Student: A phenylalanine in a loop is the only aromatic residue at this mostly helical site on 3-dehydro-L-gulonate-6-phosphate decarboxylase.

The target's sequence is MKLQLALDELKLPEALALAERVREHVDIIEIGTPFVIDMGMQAVRAFREAFPEKELLSDEKIMDGGWLESTLAFEAGANYVTALGVTDILTIEACLKAAKAHQRQLMVDMICVEDIPTRIRELEAVGVDLIAVHIGADQQAAGRRPIDDLRLMKQHVQHAKVAVAGGINSQTIAQYVALEPDIIIVGSAITHASDPVEEARLIKAAMLRTEVV

The starting minibinder is SELKEEYEREIEELLRIADEDREREGLSDEEYRELAKRYFEPLARVEEVIHGSSEELRRIYEKMMEERR

Predicted complex (target, then binder):
Amino acid sequence: MKLQLALDELKLPEALALAERVREHVDIIEIGTPFVIDMGMQAVRAFREAFPEKELLSDEKIMDGGWLESTLAFEAGANYVTALGVTDILTIEACLKAAKAHQRQLMVDMICVEDIPTRIRELEAVGVDLIAVHIGADQQAAGRRPIDDLRLMKQHVQHAKVAVAGGINSQTIAQYVALEPDIIIVGSAITHASDPVEEARLIKAAMLRTEVV
Amino acid sequence: SELKEEYEREIEELLRIADEDREREGLSDEEYRELAKRYFEPLARVEEVIHGSSEELRRIYEKMMEERR
């Protein structure tokens, strides 16, 4: 089970310092969509240089140009790219081809997917092996909970690994860990914590406890 | 210059984070300086990637750290 740090709403110097502070507890550093929009692949290259031992995820939310947009990130040093699960299956297939060519991975972000069980079957049929629960802020405010989508997705995957995001913190982590996701994604709960190092440590410690079978 | 002032602002921002940790942890001066350098090095590496050199940024950092003792 891996901890992914999402860096979305920080300026670059602050984001680098926070990643350094929590470096020992984080497995994947996510270069968030705002960084990709602001700096392009230079953000990916910078994090690759600063954190050579970490896996990097480029959160591009690909909707089109799957080969090109994936290849640019992989060549910059990303281990993962994201595509939106609502996009055309031909675009998903193009991302998968680029990932295979570079021995890297595609993560499919399931935000706004209406028929999750059907879409999982379609995605797995073309070779997707990593999907992510993602509940938008407005959906969460309306009462939709990431834990429910995680449970649904775990029930329907045949072989795909499952990542989960959405307001997870040290106080709520145990219920997510119990469902055995492959990746837990945490953003503001760490980056805006009064003590980010302690928050990251507590989250990671909770995740390691389940690795003892 | 504008570049120098920008570097100073960036360094001040990460030093504020290190100052908070010093107060929370009760760090010695040597422990604080090691921590500040840990927070600085990623920024210097990024500067090398984006602009081809971190030499000026590092000079400004060392000057600011010397002034803080």

Tutor: Every structure here is computed, and every effect on binding is a model's judgment of the interface, with nothing measured. The starting binder has no reliably predicted position on the target.

Student: Then Glu13, in the binder's first helix, has no contacts we can trust. Is Glu13 to Ser a predicted gain, a loss, or neutral?

Tutor: A predicted gain, and this mutant becomes the running best. Ser13 rests against target Glu14. Removing a negative charge beside that glutamate probably relieves repulsion.

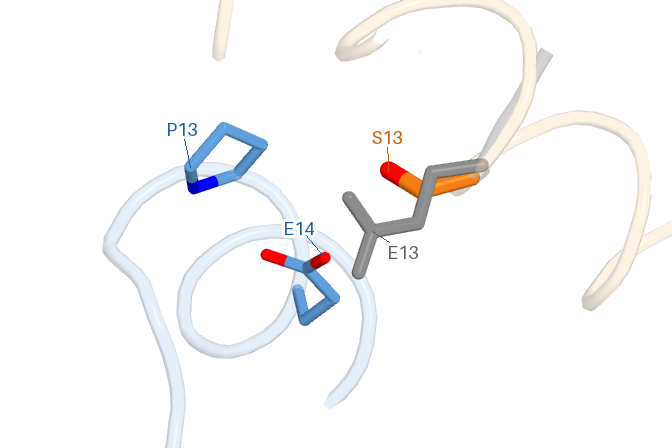
Glu13 to Ser is shown near target Pro13 and Glu14, with the old side chain gray, the new one orange and target residues blue. Throughout, dashed lines are the polar contacts of just the one model drawn; the discussion ignores those that don't recur across predictions.

Student: In the second helix, binder Arg45 lies against target Glu49, forming a salt bridge and a hydrogen bond to its backbone. Does Arg45 to Lys make the binder less sticky?

Tutor: No, it is predicted to be about equally sticky, so arginine stays. Lysine touches target Glu49 and Ala50 without either polar link, which suggests those links are dispensable.

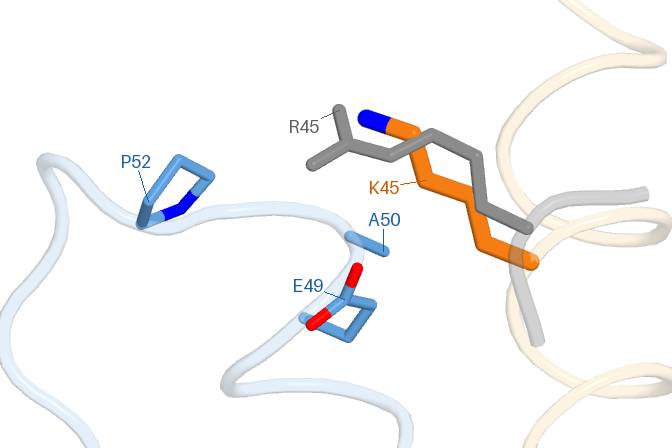
Arg45 to Lys is shown with target Glu49, Ala50 and Pro52.

Student: I'm tempted to drop Arg45 to Trp, at that same spot by target Glu49. Would I miss a better binder?

Tutor: No, drop it; predicted binding declines sharply. The binder can no longer be placed with confidence. Perhaps a rigid indole cannot fit where flexible, positive arginine and lysine both can.

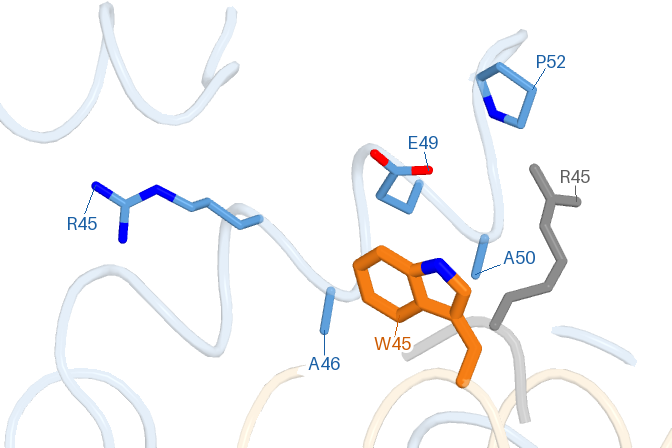
Binder Arg45 to Trp is shown with target Arg45, Ala46, Glu49 and Ala50.

Student: Binder Val46, in the second helix, touches target Leu16 and Ala46. Any binding penalty from Val46 to Ala?

Tutor: None; it's a large predicted bonus, and it joins the running best. The new alanine keeps only the contact with target Ala46. Binder Ser13 gains a hydrogen bond to target Glu14, and binder Arg45 and Val49 reach target Ala50 and Arg45, respectively, though some packing elsewhere is lost. The smaller side chain may let the helix seat better.

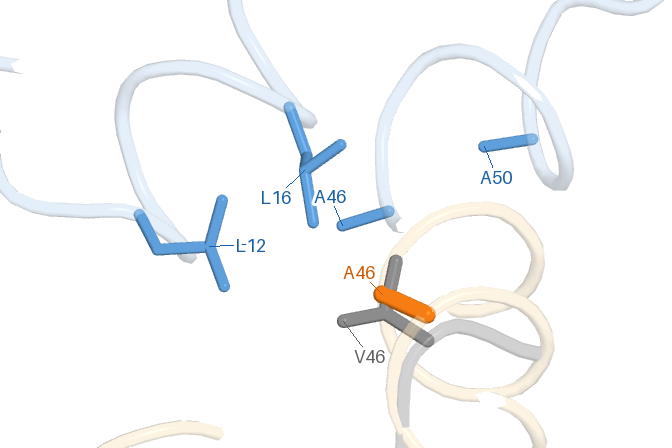
Val46 to Ala is shown with target Leu12, Leu16, Ala46 and Ala50.

Student: One turn earlier, binder Pro42 sits against target Leu16, Glu20 and Phe51. How would you label Pro42 to Arg?

Tutor: A large predicted loss. No dependable arrangement of the complex remains, so contacts cannot explain it, but arginine may be too long and polar for this partly hydrophobic spot.

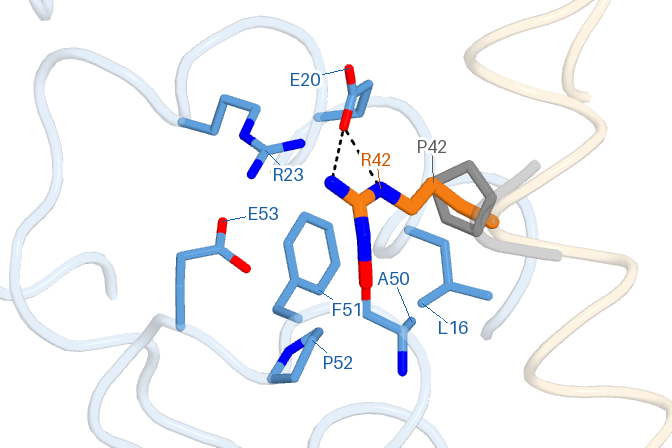
Pro42 to Arg is shown with target Leu16, Glu20, Arg23 and Phe51.

Student: With Pro42 to Val, facing the same Leu16, Glu20 and Phe51 of the target, does the binder become less sticky?

Tutor: Yes, less sticky in the prediction. Valine keeps those neighbors and adds target Ala50, so more contact need not mean a better fit. Proline's compact ring, or the backbone shape it imposes, may suit the site better.

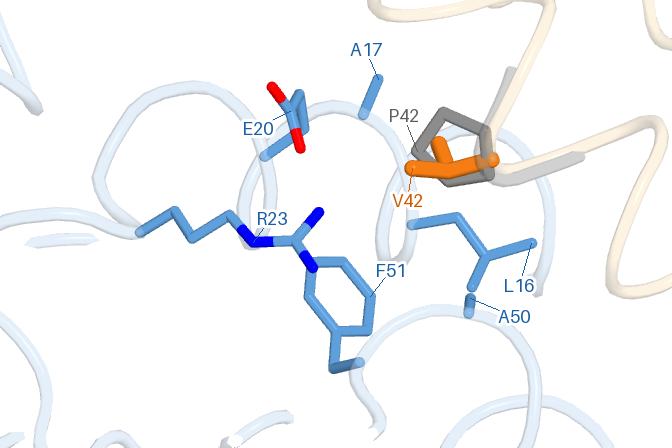
Pro42 to Val is shown with target Leu16, Glu20, Ala50 and Phe51.

Student: Binder Ile17, in the first helix, leans on target Arg21. Would skipping Ile17 to Thr mean missing a better binder?

Tutor: No, skip it; computed binding declines. Threonine still meets Arg21, but binder Leu14 loses target Pro13. The larger, nonpolar isoleucine probably covers the arginine's hydrocarbon stem better.

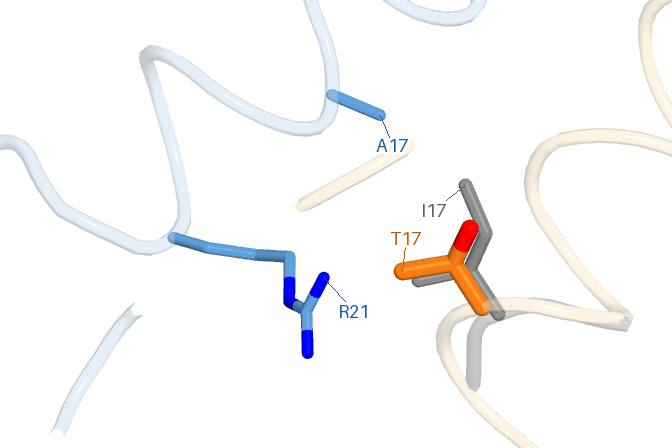
Ile17 to Thr is shown with target Ala17 and Arg21.

Student: Back at the binder proline beside target Leu16, Glu20 and Phe51, is there a penalty for Pro42 to Lys?

Tutor: Yes, a large predicted penalty. Lysine forms a salt bridge with target Glu20 and a hydrogen bond to the backbone of target Ala50, but leaves Leu16 and approaches the target's positive Arg23. Binder Arg38 also loses its hydrogen bond to Glu20's backbone. These costs apparently outweigh the new bonds.

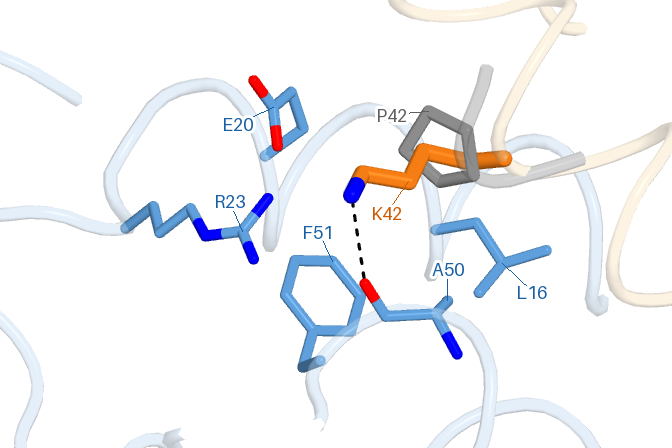
Pro42 to Lys is shown with target Leu16, Glu20, Arg23, Ala50 and Phe51.

Student: Binder Leu14, in the first helix, touches target Pro13. Is Leu14 to Val a gain, a loss, or neutral?

Tutor: A predicted gain, carried forward with Ser13 and Ala46 in the running best. Valine touches both Pro13 and Ala17 of the target. Binder Ile17 picks up target Glu14 and binder Tyr39 picks up target Glu20, although Ser13 loses its hydrogen bond. A shorter side chain plausibly lets its neighbors settle closer.

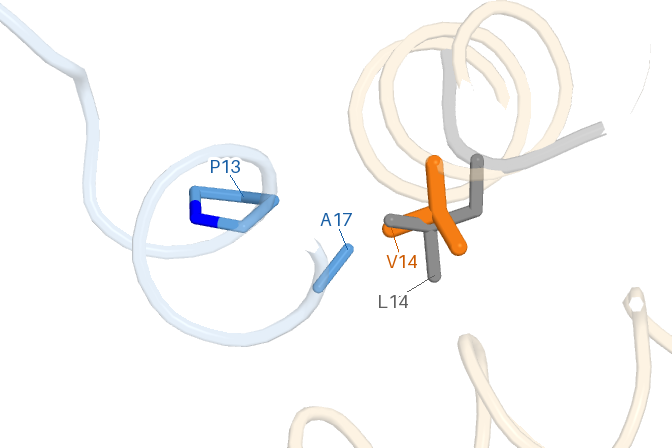
Leu14 to Val is shown with target Pro13 and Ala17.

Student: Binder Ala46 meets the target's own Ala46. Does the binder mutation Ala46 to Met reduce stickiness?

Tutor: Yes, it is predicted to be far less sticky. Methionine also reaches target Leu12 and Leu16, yet its bulk may wedge the surfaces apart. That would fit alanine outperforming valine as well.

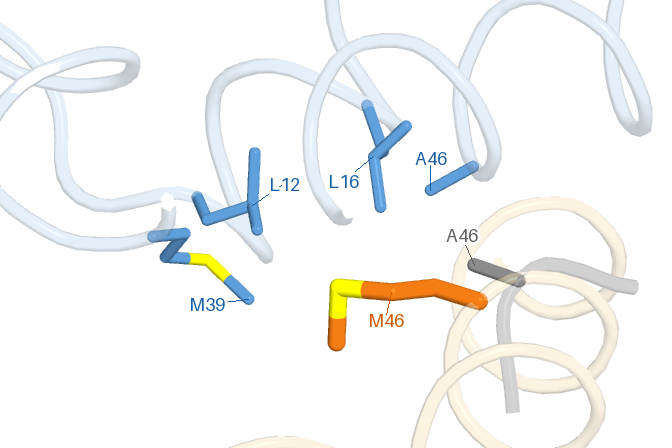
Binder Ala46 to Met is shown with target Leu12, Leu16, Met39 and Ala46.

Student: Binder Arg33, in the second helix, has no lasting contact with the target. If I drop Arg33 to Glu, do I miss anything better?

Tutor: No, it is expected to bind about the same. Glutamate finds no partner either, so the charge reversal is probably too remote to matter.

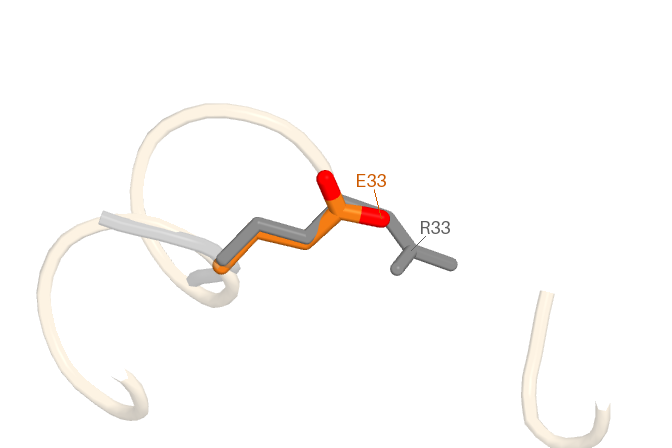
Arg33 to Glu is shown with no target residue close enough to draw.

Student: Any penalty from Arg33 to Tyr at that same unengaged position?

Tutor: None predicted, and no bonus either. The ring also fails to engage the target, and the running best keeps Arg33.

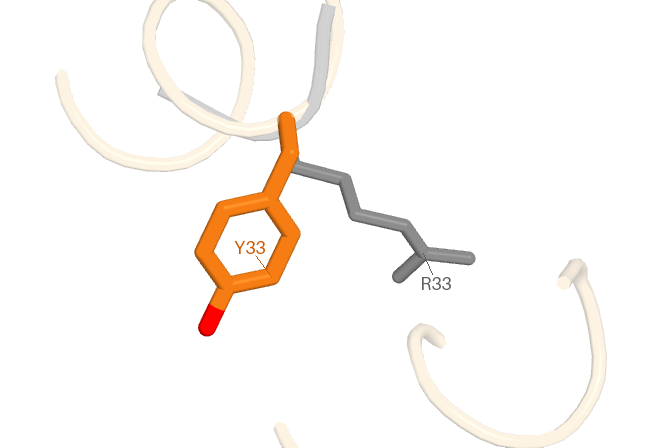
Arg33 to Tyr is shown with no target residue in drawing range.

Student: Binder Tyr39, in the second helix, lies across target Glu20 and Arg21. What label does Tyr39 to Gln get?

Tutor: A large computed loss. Glutamine keeps Arg21 but loses Glu20, and binder Arg38 loses its hydrogen bond to that glutamate's backbone. The broad ring likely spans both target residues and helps position Arg38.

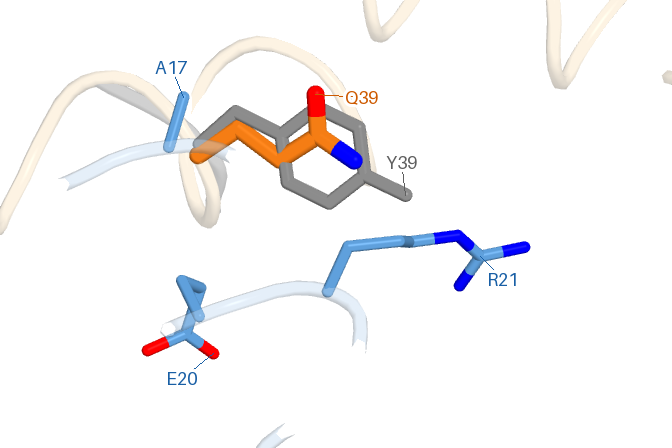
Tyr39 to Gln is shown with target Ala17, Glu20 and Arg21.

Student: Now that the binder carries Val14, its Pro42 still touches target Leu16, Glu20 and Phe51. Is Pro42 to Lys less sticky in this setting?

Tutor: Yes, far less sticky by prediction. Lysine again pairs with Glu20 while abandoning Leu16 and nearing target Arg23, and binder Val14 loses target Ala17. The mismatch seems to persist despite the change in the first helix.

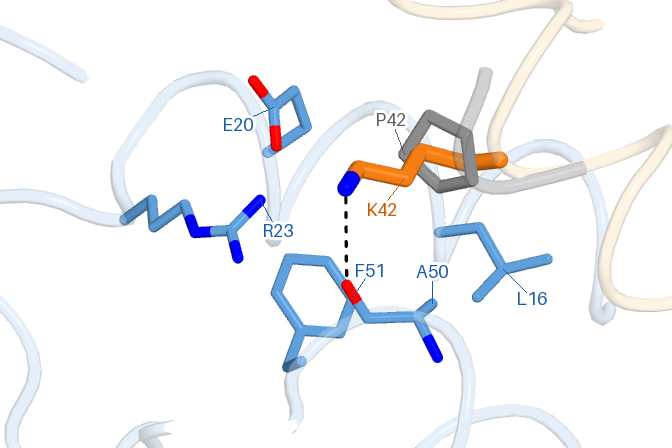
Pro42 to Lys is shown among target Leu16, Glu20, Arg23 and Phe51.

Student: Binder Val49, in the second helix, contacts target Arg45 and Glu49. Would leaving out Val49 to Gly cost me a better binder?

Tutor: No, modelled binding is about the same, so valine stays. Glycine only grazes Glu49, and binder Arg45 loses its salt bridge. Meanwhile binder Leu43 and Ile50 reach target Leu16 and Ala46, respectively, which may compensate.

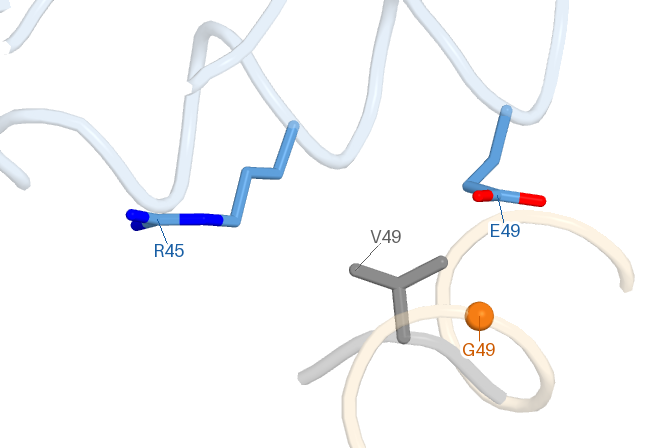
Val49 to Gly is shown with target Arg45 and Glu49.

Student: Binder Val14 rests on target Pro13 and Ala17. Does Val14 to Tyr carry a penalty?

Tutor: Yes, a heavy predicted one, and the binder's placement becomes uncertain. Since valine also beats leucine here, there is probably too little room for an aromatic ring.

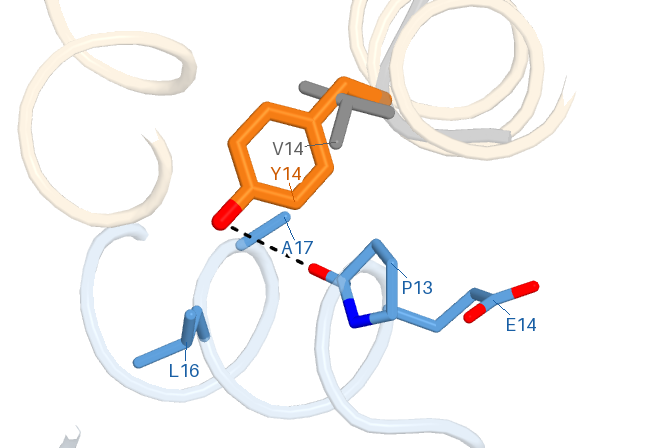
Val14 to Tyr is shown with target Pro13, Glu14, Leu16 and Ala17.

Student: Binder Arg16, in the first helix, has no consistent target partner. Gain, loss, or neutral for Arg16 to Gln?

Tutor: Neutral in the prediction, so it isn't adopted. Glutamine has no consistent partner either, suggesting that this position contributes little to the interface.

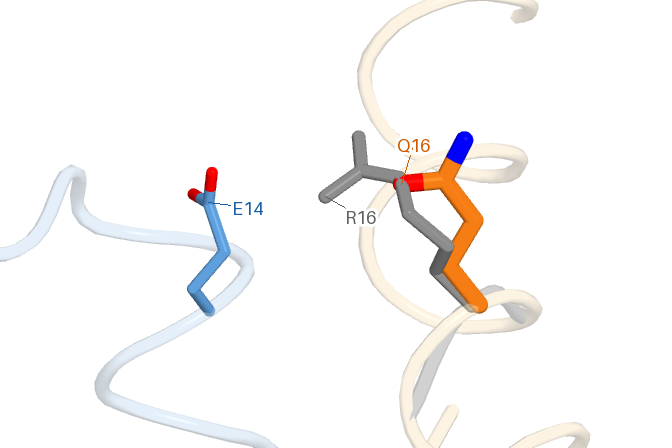
Arg16 to Gln is shown with target Glu14.

Student: Binder Arg38, in the second helix, lies against target Glu20, with a salt bridge and a hydrogen bond to its backbone. Does Arg38 to His make the binder less sticky?

Tutor: Yes, it is modelled as less sticky. Histidine touches Glu20 and hydrogen-bonds to it, but the salt bridge goes, as does binder Tyr39's contact with that residue. Shorter and mostly uncharged, histidine probably cannot match arginine's hold on both side chain and backbone.

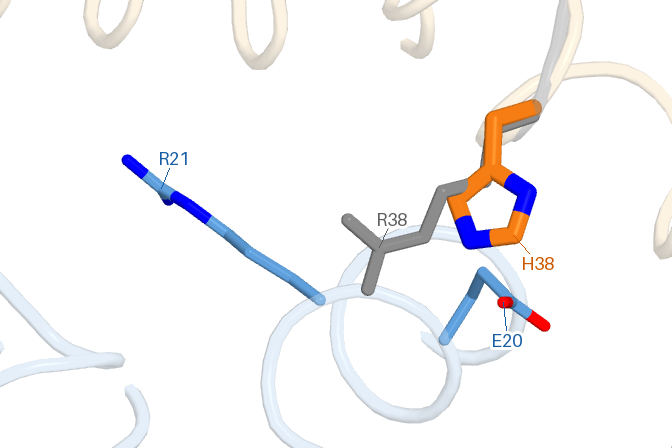
Arg38 to His is shown with target Glu20 and Arg21.

Student: Which design comes out best overall?

Tutor: The one combining Glu13 to Ser, Leu14 to Val and Val46 to Ala. It has a confidently modelled interface and is predicted to bind far better than the start.

Its sequence is SELKEEYEREIESVLRIADEDREREGLSDEEYRELAKRYFEPLARAEEVIHGSSEELRRIYEKMMEERR

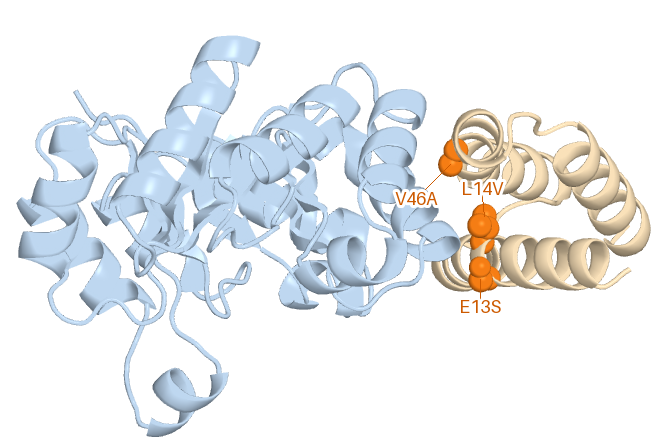
The whole final complex is shown with the target pale blue, the binder pale orange and the side chains that differ from the start as orange spheres.

Student: So what does this target want from a binder?

Tutor: The predictions favor compact side chains where the helices meet: binder Val14 against target Pro13 and Ala17, binder Pro42 against target Leu16, Glu20 and Phe51, and binder Ala46 against target Ala46. Beside target Glu14, they prefer a small, neutral serine at binder position 13.

Around these, they favor the binder's nonpolar Ile17 on target Arg21, its aromatic Tyr39 across target Glu20 and Arg21, and its long, positive Arg38 paired with Glu20. Binder position 45 accepts arginine or lysine near target Glu49, while binder positions 16, 33 and 49 tolerate the mutations tried.

On the binder, they argue against glutamate at 13, bulk at 14 or 46, tryptophan at 45, and replacing Pro42, especially with a long, positive side chain, even when it offers a new salt bridge.